A lysine on one of the target's helices sits among aromatic rings and acidic side chains from an antibody's light chain. It offers a binder two kinds of chemistry: a greasy stem to lie against and a positive tip to pair with. The target is a phage protein from bacteria, and the site covers this helix, a nearby loop and a little of a strand.

Target sequence: MKIITDKLTLNELNALAANIFGNMVKAVVDVNREIIAVDAELHSDLEALLLENGSKQKDLWGINFYPELKGDEFVEFDSMINVRPSHGNKSRGVDNKEICSKIIEIVAKRVK

Starting antibody Fv: VH: QVQLQESGPGLVKPSQTLSLTCSFSGFSLSTSAVAVGWIRQPSGKGLEWLAYIDWTGGEDYNPSLKSRLTISKDTSKNQVSLKITSVTAADTAVYFCARRILSKDDYWGQGTLVTVSS VL: DIQMTQSTSSLSASVGDRVTITCRASQRVGFFVAWYQQKPGKAVKLLIYYADELKSGVPSRFSGSGSGTDYTLTISSLQQEDFATYFCQQNYLATVTFGQGTKLEIK

The two are predicted to dock like this:
């Protein structure tokens, strides 16, 4: 598990994918601090890492990277940690398009 | 009342550096999670994105022009500047600045014409 | 890099017509598509963002649709003030690209 505060290259992301899932890397994004935790079997472990590092749960969103896919298949908005019906997110995805856009802006800064 | 206004030299000689300034009001890069960027339009042609700089100081550049572009901000003056080095006639265009928020260029200036000519 | 193609550079229409302008992305861009209106001597205006969301203050006769690679802007009943050039834009990740524009002219 690793917190990305500067950047992660696509080659490094591919190497991480090969270690656990082969084609995918689980990640959790803090949309307020603009940082990403990557590389665990569970999104909940990445969430816990960020909470211990000073993040707040309301700012944390689970995603998956598919490093070999292009366009909108590169980032998948899918995690059980996203299910928060009492806070307005009912699916495993990210229901609010503004939060999706913020996540993609952060990914663009951190993953090159 | 978000407003943006471009200023530039009007005329620049080939091989020189083009400097542009965007002055804006109704928001601040120190207190708003936004970016300000530059888009240009050659006469009779489409729009070409050049760069933006965000509230954190993060910079993004059009990859085809990146080696010639430098974007910067002066948050205390509500200004964003763009420099384009080694200009040619191909850099003749109307230059716009725009505010970017959550994947939206929601407010634009009226543009300033820059002509590159001897 | 992601290219946005507006295959129609110009089209003619009359007031009251339904007009559809199309845009194709070279890669999937999901909902990260916007539409802009440009008139000579005026600031460019955002009409539609996130593929199908109408910006506040834009008339409801404007609508957007599409996902994946194929996107449309529709004007349900064309008004005199709608004669302009329209650009699509992809804004996925760090890069921004525009379509070539479609000029809408009075028939």
């Amino acid at each position: 598990m690793k917190i990305i505060t500067d950047k992660l290259t696509l080659n490094e992301l591919n190497a991480l994918a090969a270690n656990i899932f082969g084609n995918m890397v689980k990640a959790v994004v803090d949309v307020n601090r603009e940082i990403i935790a990557v590389d665990a079997e569970l999104h909940s472990d990445l969430e816990a890492l960020l909470l211990e590092n000073g993040s707040k749960q309301k700012d944390l969103w689970g995603i998956n990277f598919y490093p070999e896919l292009k366009g909108d298949e590169f980032v998948e908005f899918d995690s059980m940690i996203n299910v928060r019906p009492s806070h307005g997110n009912k699916s495993r995805g990210v229901d609010n398009k503004e939060i999706c856009s913020k996540i993609i802006e952060i990914v663009a800064k951190r993953v090159k | 009342q978000v407003q943006l206004q471009e200023s530039g030299p009007g005329l620049v000689k080939p091989s020189q550096t083009l400097s542009l300034t965007c002055s804006f009001s109704g928001f601040s890069l120190s207190t708003s999670a936004v970016a300000v960027g530059w888009i240009r339009q050659p006469s009779g042609k489409g729009l070409e994105w050049l760069a933006y700089i965000d509230w954190t100081g993060g910079e993004d550049y059009n990859p085809s022009l990146k080696s010639r572009l430098t974007i910067s901000k002066d948050t205390s003056k509500n200004q964003v500047s763009l420099k384009i080095t080694s200009v040619t006639a191909a850099d003749t265009a109307v230059y716009f600045c725009a505010r970017r928020i959550l994947s939206k260029d929601d407010y634009w200036g009226q543009g300033t014409l820059v002509t590159v000519s001897s | 890099d992601i290219q946005m193609t507006q295959s129609t550079s110009s089209l003619s229409a009359s007031v009251g017509d339904r007009v559809t302008i199309t845009c194709r992305a070279s890669q999937r861009v999901g909902f990260f598509v916007a539409w802009y209106q440009q008139k000579p001597g005026k600031a460019v205006k955002l009409l539609i963002y996130y593929a199908d969301e109408l910006k506040s203050g834009v008339p409801s006769r404007f609508s957007g649709s599409g996902s994946g690679t194929d996107y449309t802007l529709t004007i349900s009943s064309l008004q005199q003030e709608d004669f302009a050039t329209y650009f699509c834009q992809q804004n996925y990740l760090a890069t921004v690209t525009f379509g070539q524009g479609t000029k809408l002219e009075i028939k």

All structures and binding effects described here are inferred by computation, and none has been measured. Binder residues carry H: for the heavy chain or L: for the light chain, while target residues, such as that lysine, K97, have no prefix. Numbering runs sequentially along each chain and follows no antibody scheme. Each variant is built on and compared with the template, the best design so far.

In CDR-H3, H:S103 hydrogen bonds to S101 through its side chain, and to S101 and E105 through its backbone. Would S to R at position H:103 strengthen the binder's grip?

Prediction: No, binding stays roughly where it was, and the template is unchanged. Arginine gives up those bonds and lies against S101 and I104, while L:Y50 gains a backbone hydrogen bond to K97. The gains probably offset the losses.

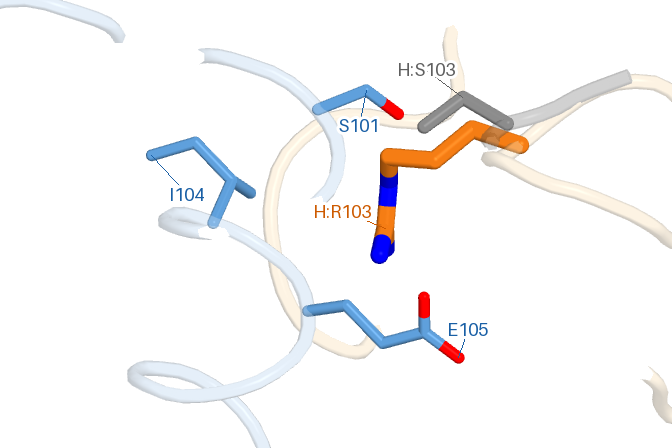
S to R at H:103 near S101, I104 and E105, with the old side chain gray, the new one orange and target residues blue. Each close-up shows one of several predicted models, with close polar atoms joined by dashes; the text counts only contacts that most of the models share.

The ring of L:Y50, in CDR-L2, rests on K97, E98 and S101. With Y to N at position L:50, does the binder become less sticky?

Prediction: Yes, less sticky, so tyrosine stays. Asparagine reaches only K97, and H:L102 and H:S103 each lose a hydrogen bond to S101. The broad ring may both cover the helix and help seat CDR-H3.

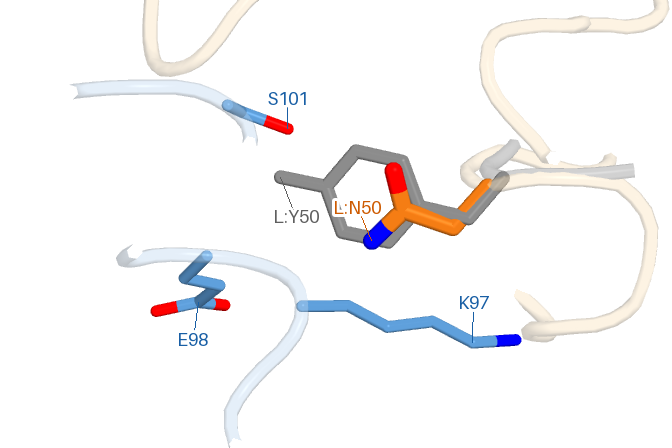
Y to N at L:50, with K97, E98 and S101.

L:L93, in CDR-L3, nestles against I104, V107 and A108, a nonpolar patch on the helix. Briefly, what does L to V at position L:93 do to binding?

Prediction: It impairs it, and leucine is kept. Valine makes no lasting target contact, and the salt bridge from H:D60 to K112 also disappears. Valine is hydrophobic too, but being a carbon shorter, it apparently cannot reach the patch.

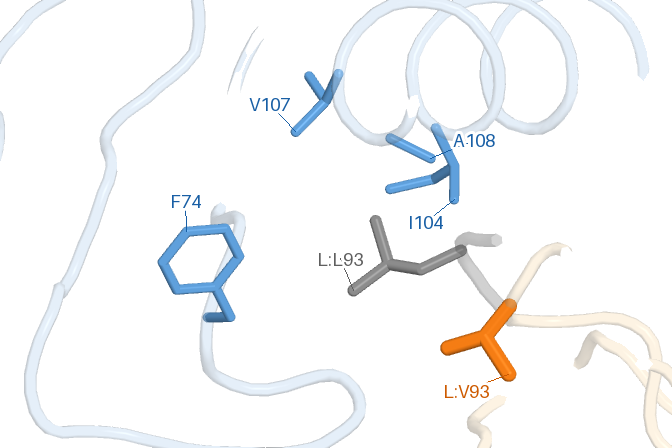
L to V at L:93, with F74, I104, V107 and A108.

In CDR-L1, L:R28 lies along D72 and E73, holding D72 by a salt bridge and a backbone-to-backbone hydrogen bond. The backbone of L:G30 also bonds to D72. What is the verdict on R to Y at position L:28 together with G to N at position L:30?

Prediction: Strongly detrimental, and neither is kept. The model finds no reliable placement for this binder, so its contacts cannot explain the result. A disturbed fit around D72 is plausible, but this variant cannot separate the two mutations.

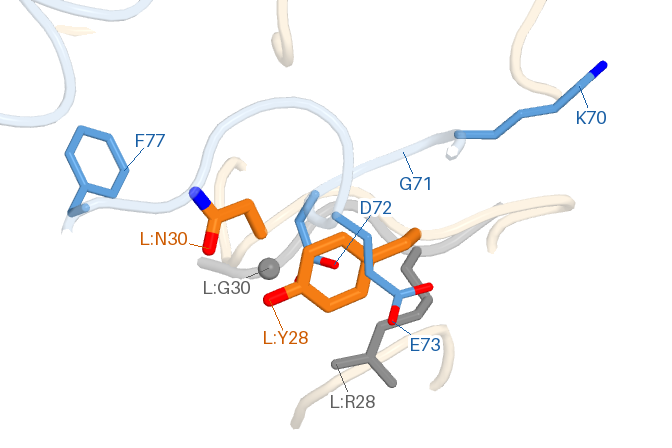
R to Y at L:28 and G to N at L:30, laid onto the template's pose, with K70, G71, D72, E73 and F77.

Further along CDR-L1, L:F31 covers K97 and C100, and L:F32 covers S101 and I104. Would F to Y at position L:31 plus F to L at position L:32 tighten the grip?

Prediction: No, the pair weakens it, so both phenylalanines remain. Leucine still meets S101 and I104, but tyrosine only grazes K97. H:S103 gains a hydrogen bond to E105, while H:D60 loses K112 and L:L93 loses V107. The added hydroxyl may fit poorly near C100, though the smaller leucine could also contribute.

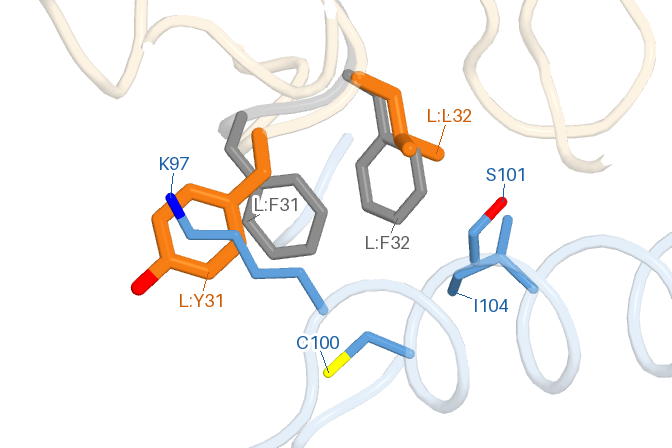
F to Y at L:31 and F to L at L:32, with K97, C100, S101 and I104.

H:D60, in CDR-H2, forms a salt bridge with K112 at the very end of the target chain. Does D to F at position H:60 make the binder less sticky?

Prediction: No, it becomes much stickier, and this variant is the new template. Phenylalanine trades the salt bridge for a seat on A108 and K109, and H:S32 gains a hydrogen bond to K102. Covering an alanine and a lysine's stem is probably worth more than a charge pair that must compete with water.

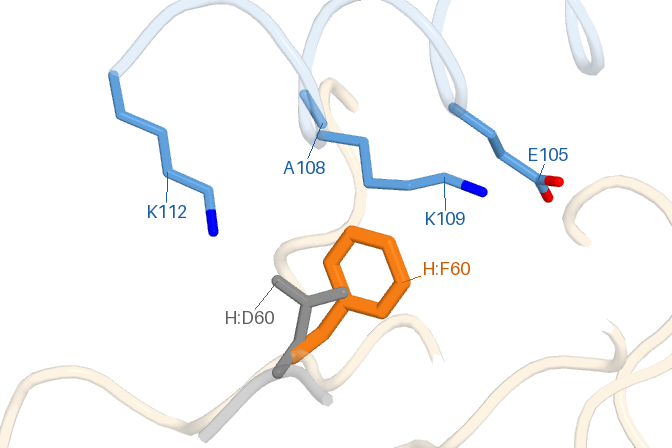
D to F at H:60, with E105, A108, K109 and K112.

H:L102, in CDR-H3, leans on E98 and K102 while its backbone bonds to S101. In short, how does L to T at position H:102 affect binding?

Prediction: It has no clear effect, and leucine stays. Threonine keeps the backbone bond and the K102 contact, and both it and L:Y50 now hydrogen bond to E98. H:S32 loses its bond to K102. Between these charged residues, polar bonding seems to serve about as well as nonpolar contact.

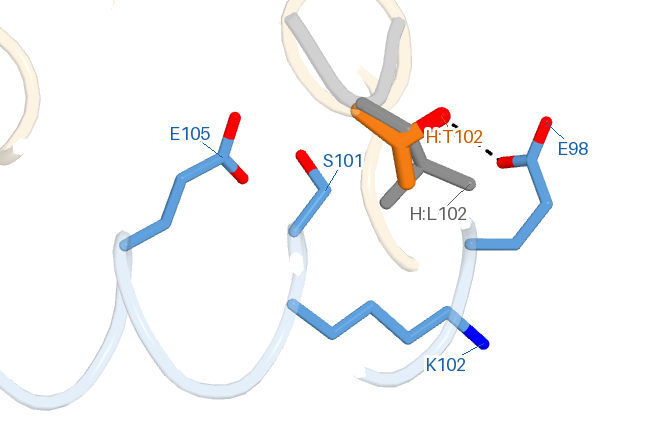
L to T at H:102, with E98, S101, K102 and E105.

L:Y50 still spans K97, E98 and S101 in this template. What is the verdict on Y to L at position L:50?

Prediction: Detrimental, so the template stands. Leucine touches K97 and E98 and makes a backbone hydrogen bond to K97, but misses S101. L:E53 closes in on K97, while H:K104 loses its salt bridge to E98, and L:Q27 and L:R28 lose contacts with G71 and E73, respectively. Since asparagine also falls short, the ring's reach likely matters more than greasiness alone.

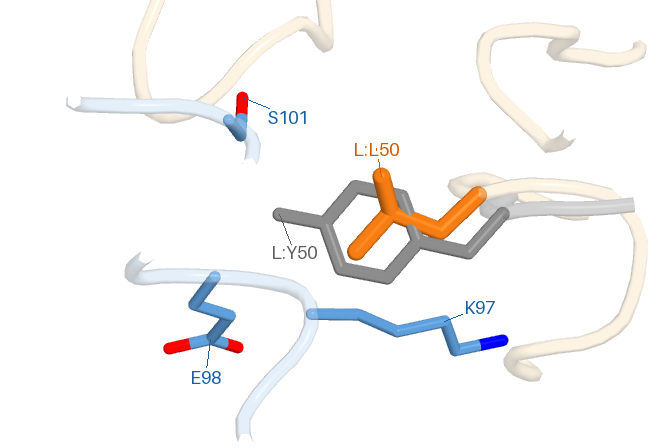
Y to L at L:50, with K97, E98 and S101.

H:W55, in CDR-H2, rests against the strand residue E34 and hydrogen bonds to it. Would W to Y at position H:55 strengthen the hold on the target?

Prediction: Yes, it strengthens binding and joins the template. Tyrosine hydrogen bonds to both E34 and K102, while H:S32 lets go of K102. A hydroxyl can donate and accept hydrogen bonds, whereas tryptophan's ring NH only donates, which may explain the preference between an acid and a lysine.

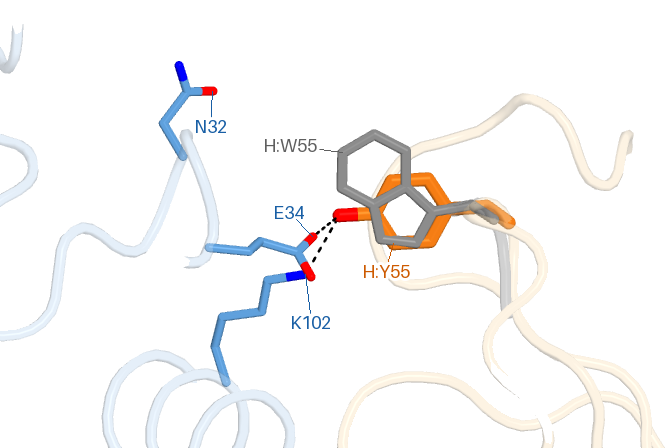
W to Y at H:55, with N32, E34 and K102.

The ring of L:F31 lies over K97 and C100, near the start of the helix. With F to S at position L:31, is the binder less sticky?

Prediction: Yes, far less sticky, and phenylalanine is retained. No dependable bound arrangement emerges, so there are no new contacts to interpret. Small, polar serine presumably cannot replace the nonpolar surface that the ring sets against the helix.

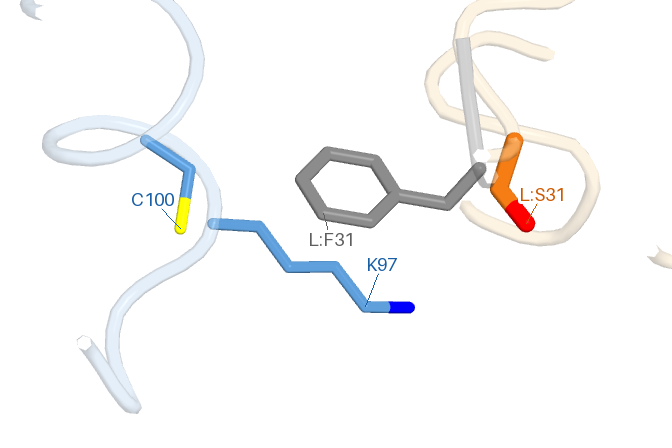
F to S at L:31, with K97 and C100.

L:G30 bonds to D72 through its backbone, and L:Y50 sits on K97, E98 and S101. Briefly, what do G to P at position L:30 and Y to K at position L:50 do to binding?

Prediction: They impair it severely, and both are dropped. The binder docks differently, with proline brushing Y66 and L69, and lysine lying against E68 and bonding to its backbone. Proline has no backbone NH to donate, and lysine would bring positive charge near K97, so either could upset the original fit.

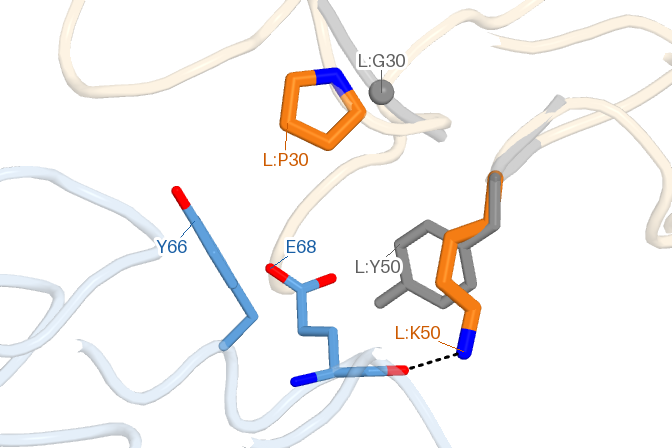
G to P at L:30 and Y to K at L:50, with the old binder laid onto the new pose near Y66 and E68.

H:A33, in CDR-H1, only just reaches K102, and L:A94, in CDR-L3, skims A108. What is the verdict on A to D at position H:33 with A to M at position L:94?

Prediction: Beneficial, and both enter the template. Aspartate lies against K102 and forms a salt bridge with it, while methionine stretches over E105 and A108. E105 also gains a salt bridge from H:R100 and a backbone hydrogen bond from H:S103. H:F60 picks up contact with A108, though L:Y92 loses its bond to G71. Both longer side chains seem to fill unused space, but neither can be credited alone.

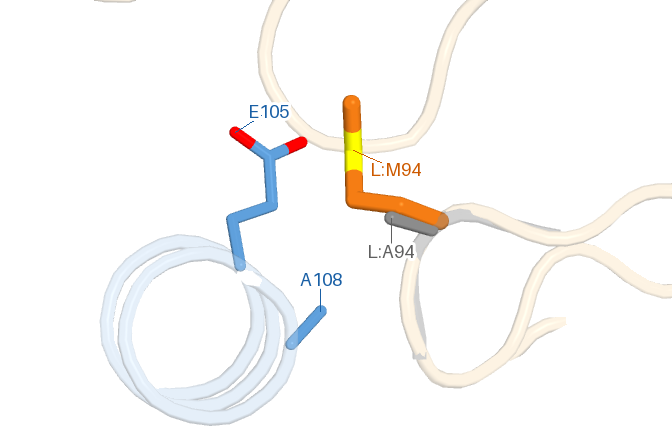
A to M at L:94, with E105 and A108.

L:D52, in CDR-L2, pairs with the charged tip of K97. Would D to Y at position L:52 strengthen the grip?

Prediction: No, binding stays about level, and aspartate remains. Tyrosine finds no stable partner on the target, and H:S103 loses its backbone bond to E105. The salt bridge may be dispensable because neighboring L:E53 also pairs with K97.

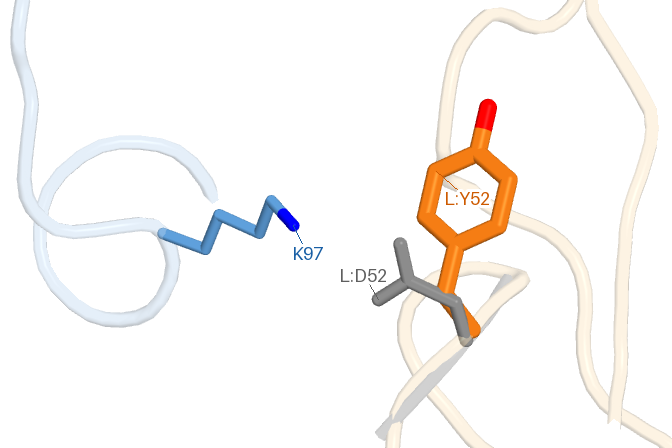
D to Y at L:52, with K97.

L:V29, in CDR-L1, makes only glancing contact with D72. With V to Y at position L:29, does the binder lose stickiness?

Prediction: No, it is about equally sticky, and the template keeps valine. The tyrosine and L:Q27 both settle against G71. These added contacts bring no evident benefit, perhaps because they bury little surface on the target's loop.

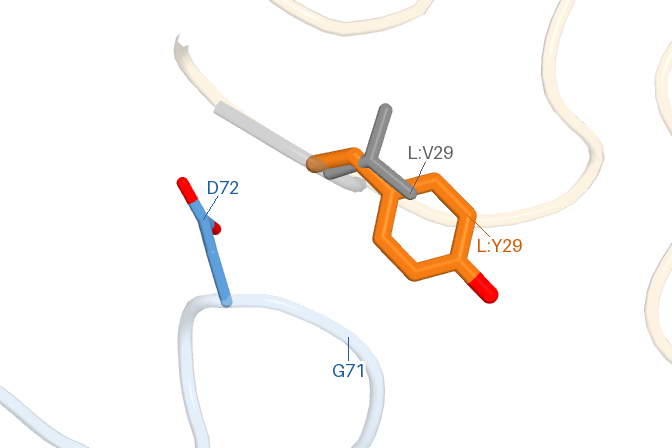
V to Y at L:29, with G71 and D72.

H:F60 sits on A108 and K109 at the far end of the helix. In brief, what does F to Y at position H:60 mean for binding?

Prediction: No real change, so phenylalanine stays. Tyrosine holds on to A108 but not K109, and H:D54 loses its salt bridge with K109. A ring over A108 may be the main thing this position supplies.

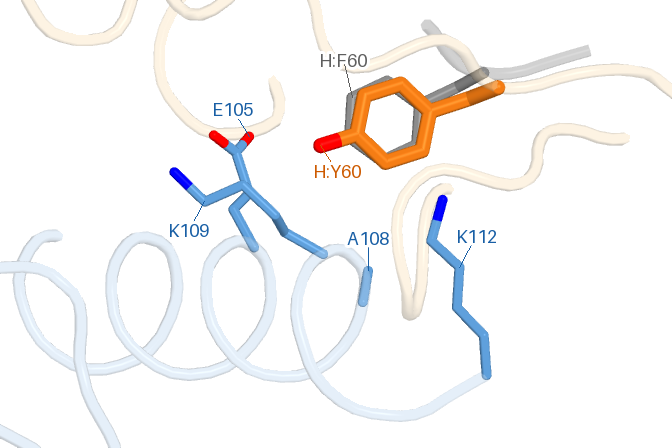
F to Y at H:60, with E105, A108, K109 and K112.

While H:F60 covers A108 and K109, L:L93 now touches F74, I104, V107 and A108. What is the verdict on F to W at position H:60 combined with L to V at position L:93?

Prediction: Detrimental, and neither is adopted. Tryptophan touches only K109, valine has no lasting contact, and L:M94 slips off A108. Elsewhere, H:Y55 and L:Y92 gain contacts while H:S103 and L:Q27 lose hydrogen bonds. Uncovering the nonpolar patch is the likely cost. Valine alone is unfavorable in the starting design, so tryptophan's share remains uncertain.

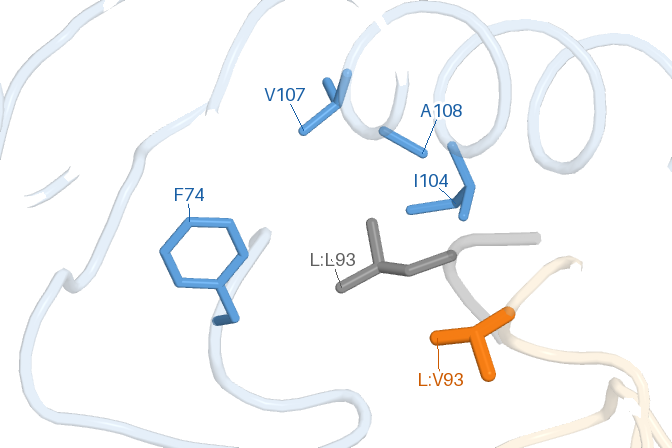
L to V at L:93, with F74, I104, V107 and A108.

L:R28 holds D72 by a salt bridge and a backbone-to-backbone hydrogen bond, and it rests on E73. Would R to Y at position L:28, on its own, strengthen the grip?

Prediction: No, binding stays roughly the same, and arginine is kept. Tyrosine loses the salt bridge but preserves the backbone bond and the E73 contact, so the charge appears optional. This suggests that the earlier large loss comes from asparagine at L:30 or from the combination, although the templates differ.

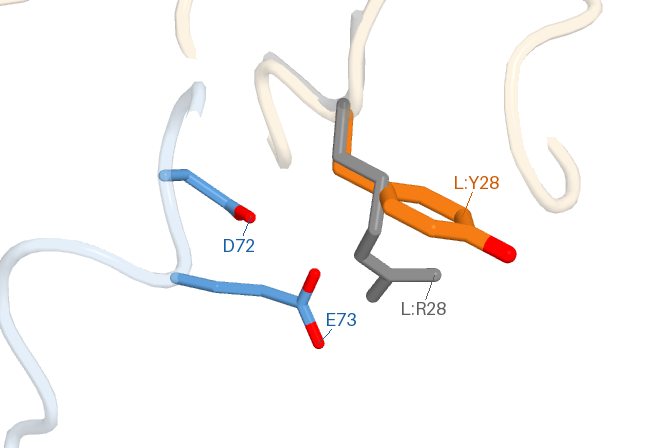
R to Y at L:28, with D72 and E73.

The best design overall carries A to D at H:33, W to Y at H:55, D to F at H:60 and A to M at L:94. It is predicted to bind far better than the start, with a confidently modelled interface.

Final sequence: VH: QVQLQESGPGLVKPSQTLSLTCSFSGFSLSTSDVAVGWIRQPSGKGLEWLAYIDYTGGEFYNPSLKSRLTISKDTSKNQVSLKITSVTAADTAVYFCARRILSKDDYWGQGTLVTVSS VL: DIQMTQSTSSLSASVGDRVTITCRASQRVGFFVAWYQQKPGKAVKLLIYYADELKSGVPSRFSGSGSGTDYTLTISSLQQEDFATYFCQQNYLMTVTFGQGTKLEIK

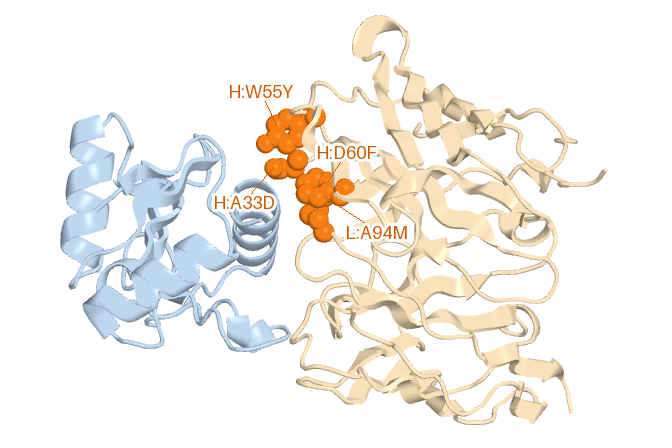
The whole final complex, with the target pale blue, the binder pale orange and side chains that differ from the start as orange spheres.

Against this target, the predictions favor covering the helix with side chains large enough to reach it. Near K97, C100 and S101, that means phenylalanine at L:31 and tyrosine at L:50. Around I104, V107 and A108, it means leucine at L:93 and phenylalanine or tyrosine at H:60. They also favor tyrosine at H:55 to link E34 and K102, and, taken as a pair, aspartate at H:33 facing K102 with methionine at L:94 over E105 and A108. On the target's loop, they favor keeping the backbone bonds to D72 and the glycine at L:30, although that glycine is only ever replaced alongside another mutation.

The modelled interface tolerates the individual substitutions tried at H:102, H:103, L:28, L:29 and L:52, even where they remove a salt bridge. The changes to avoid, by these predictions, are shrinking L:31, L:50 or L:93, restricting the backbone at L:30, and leaving an aspartate at H:60 where a ring could cover the helix.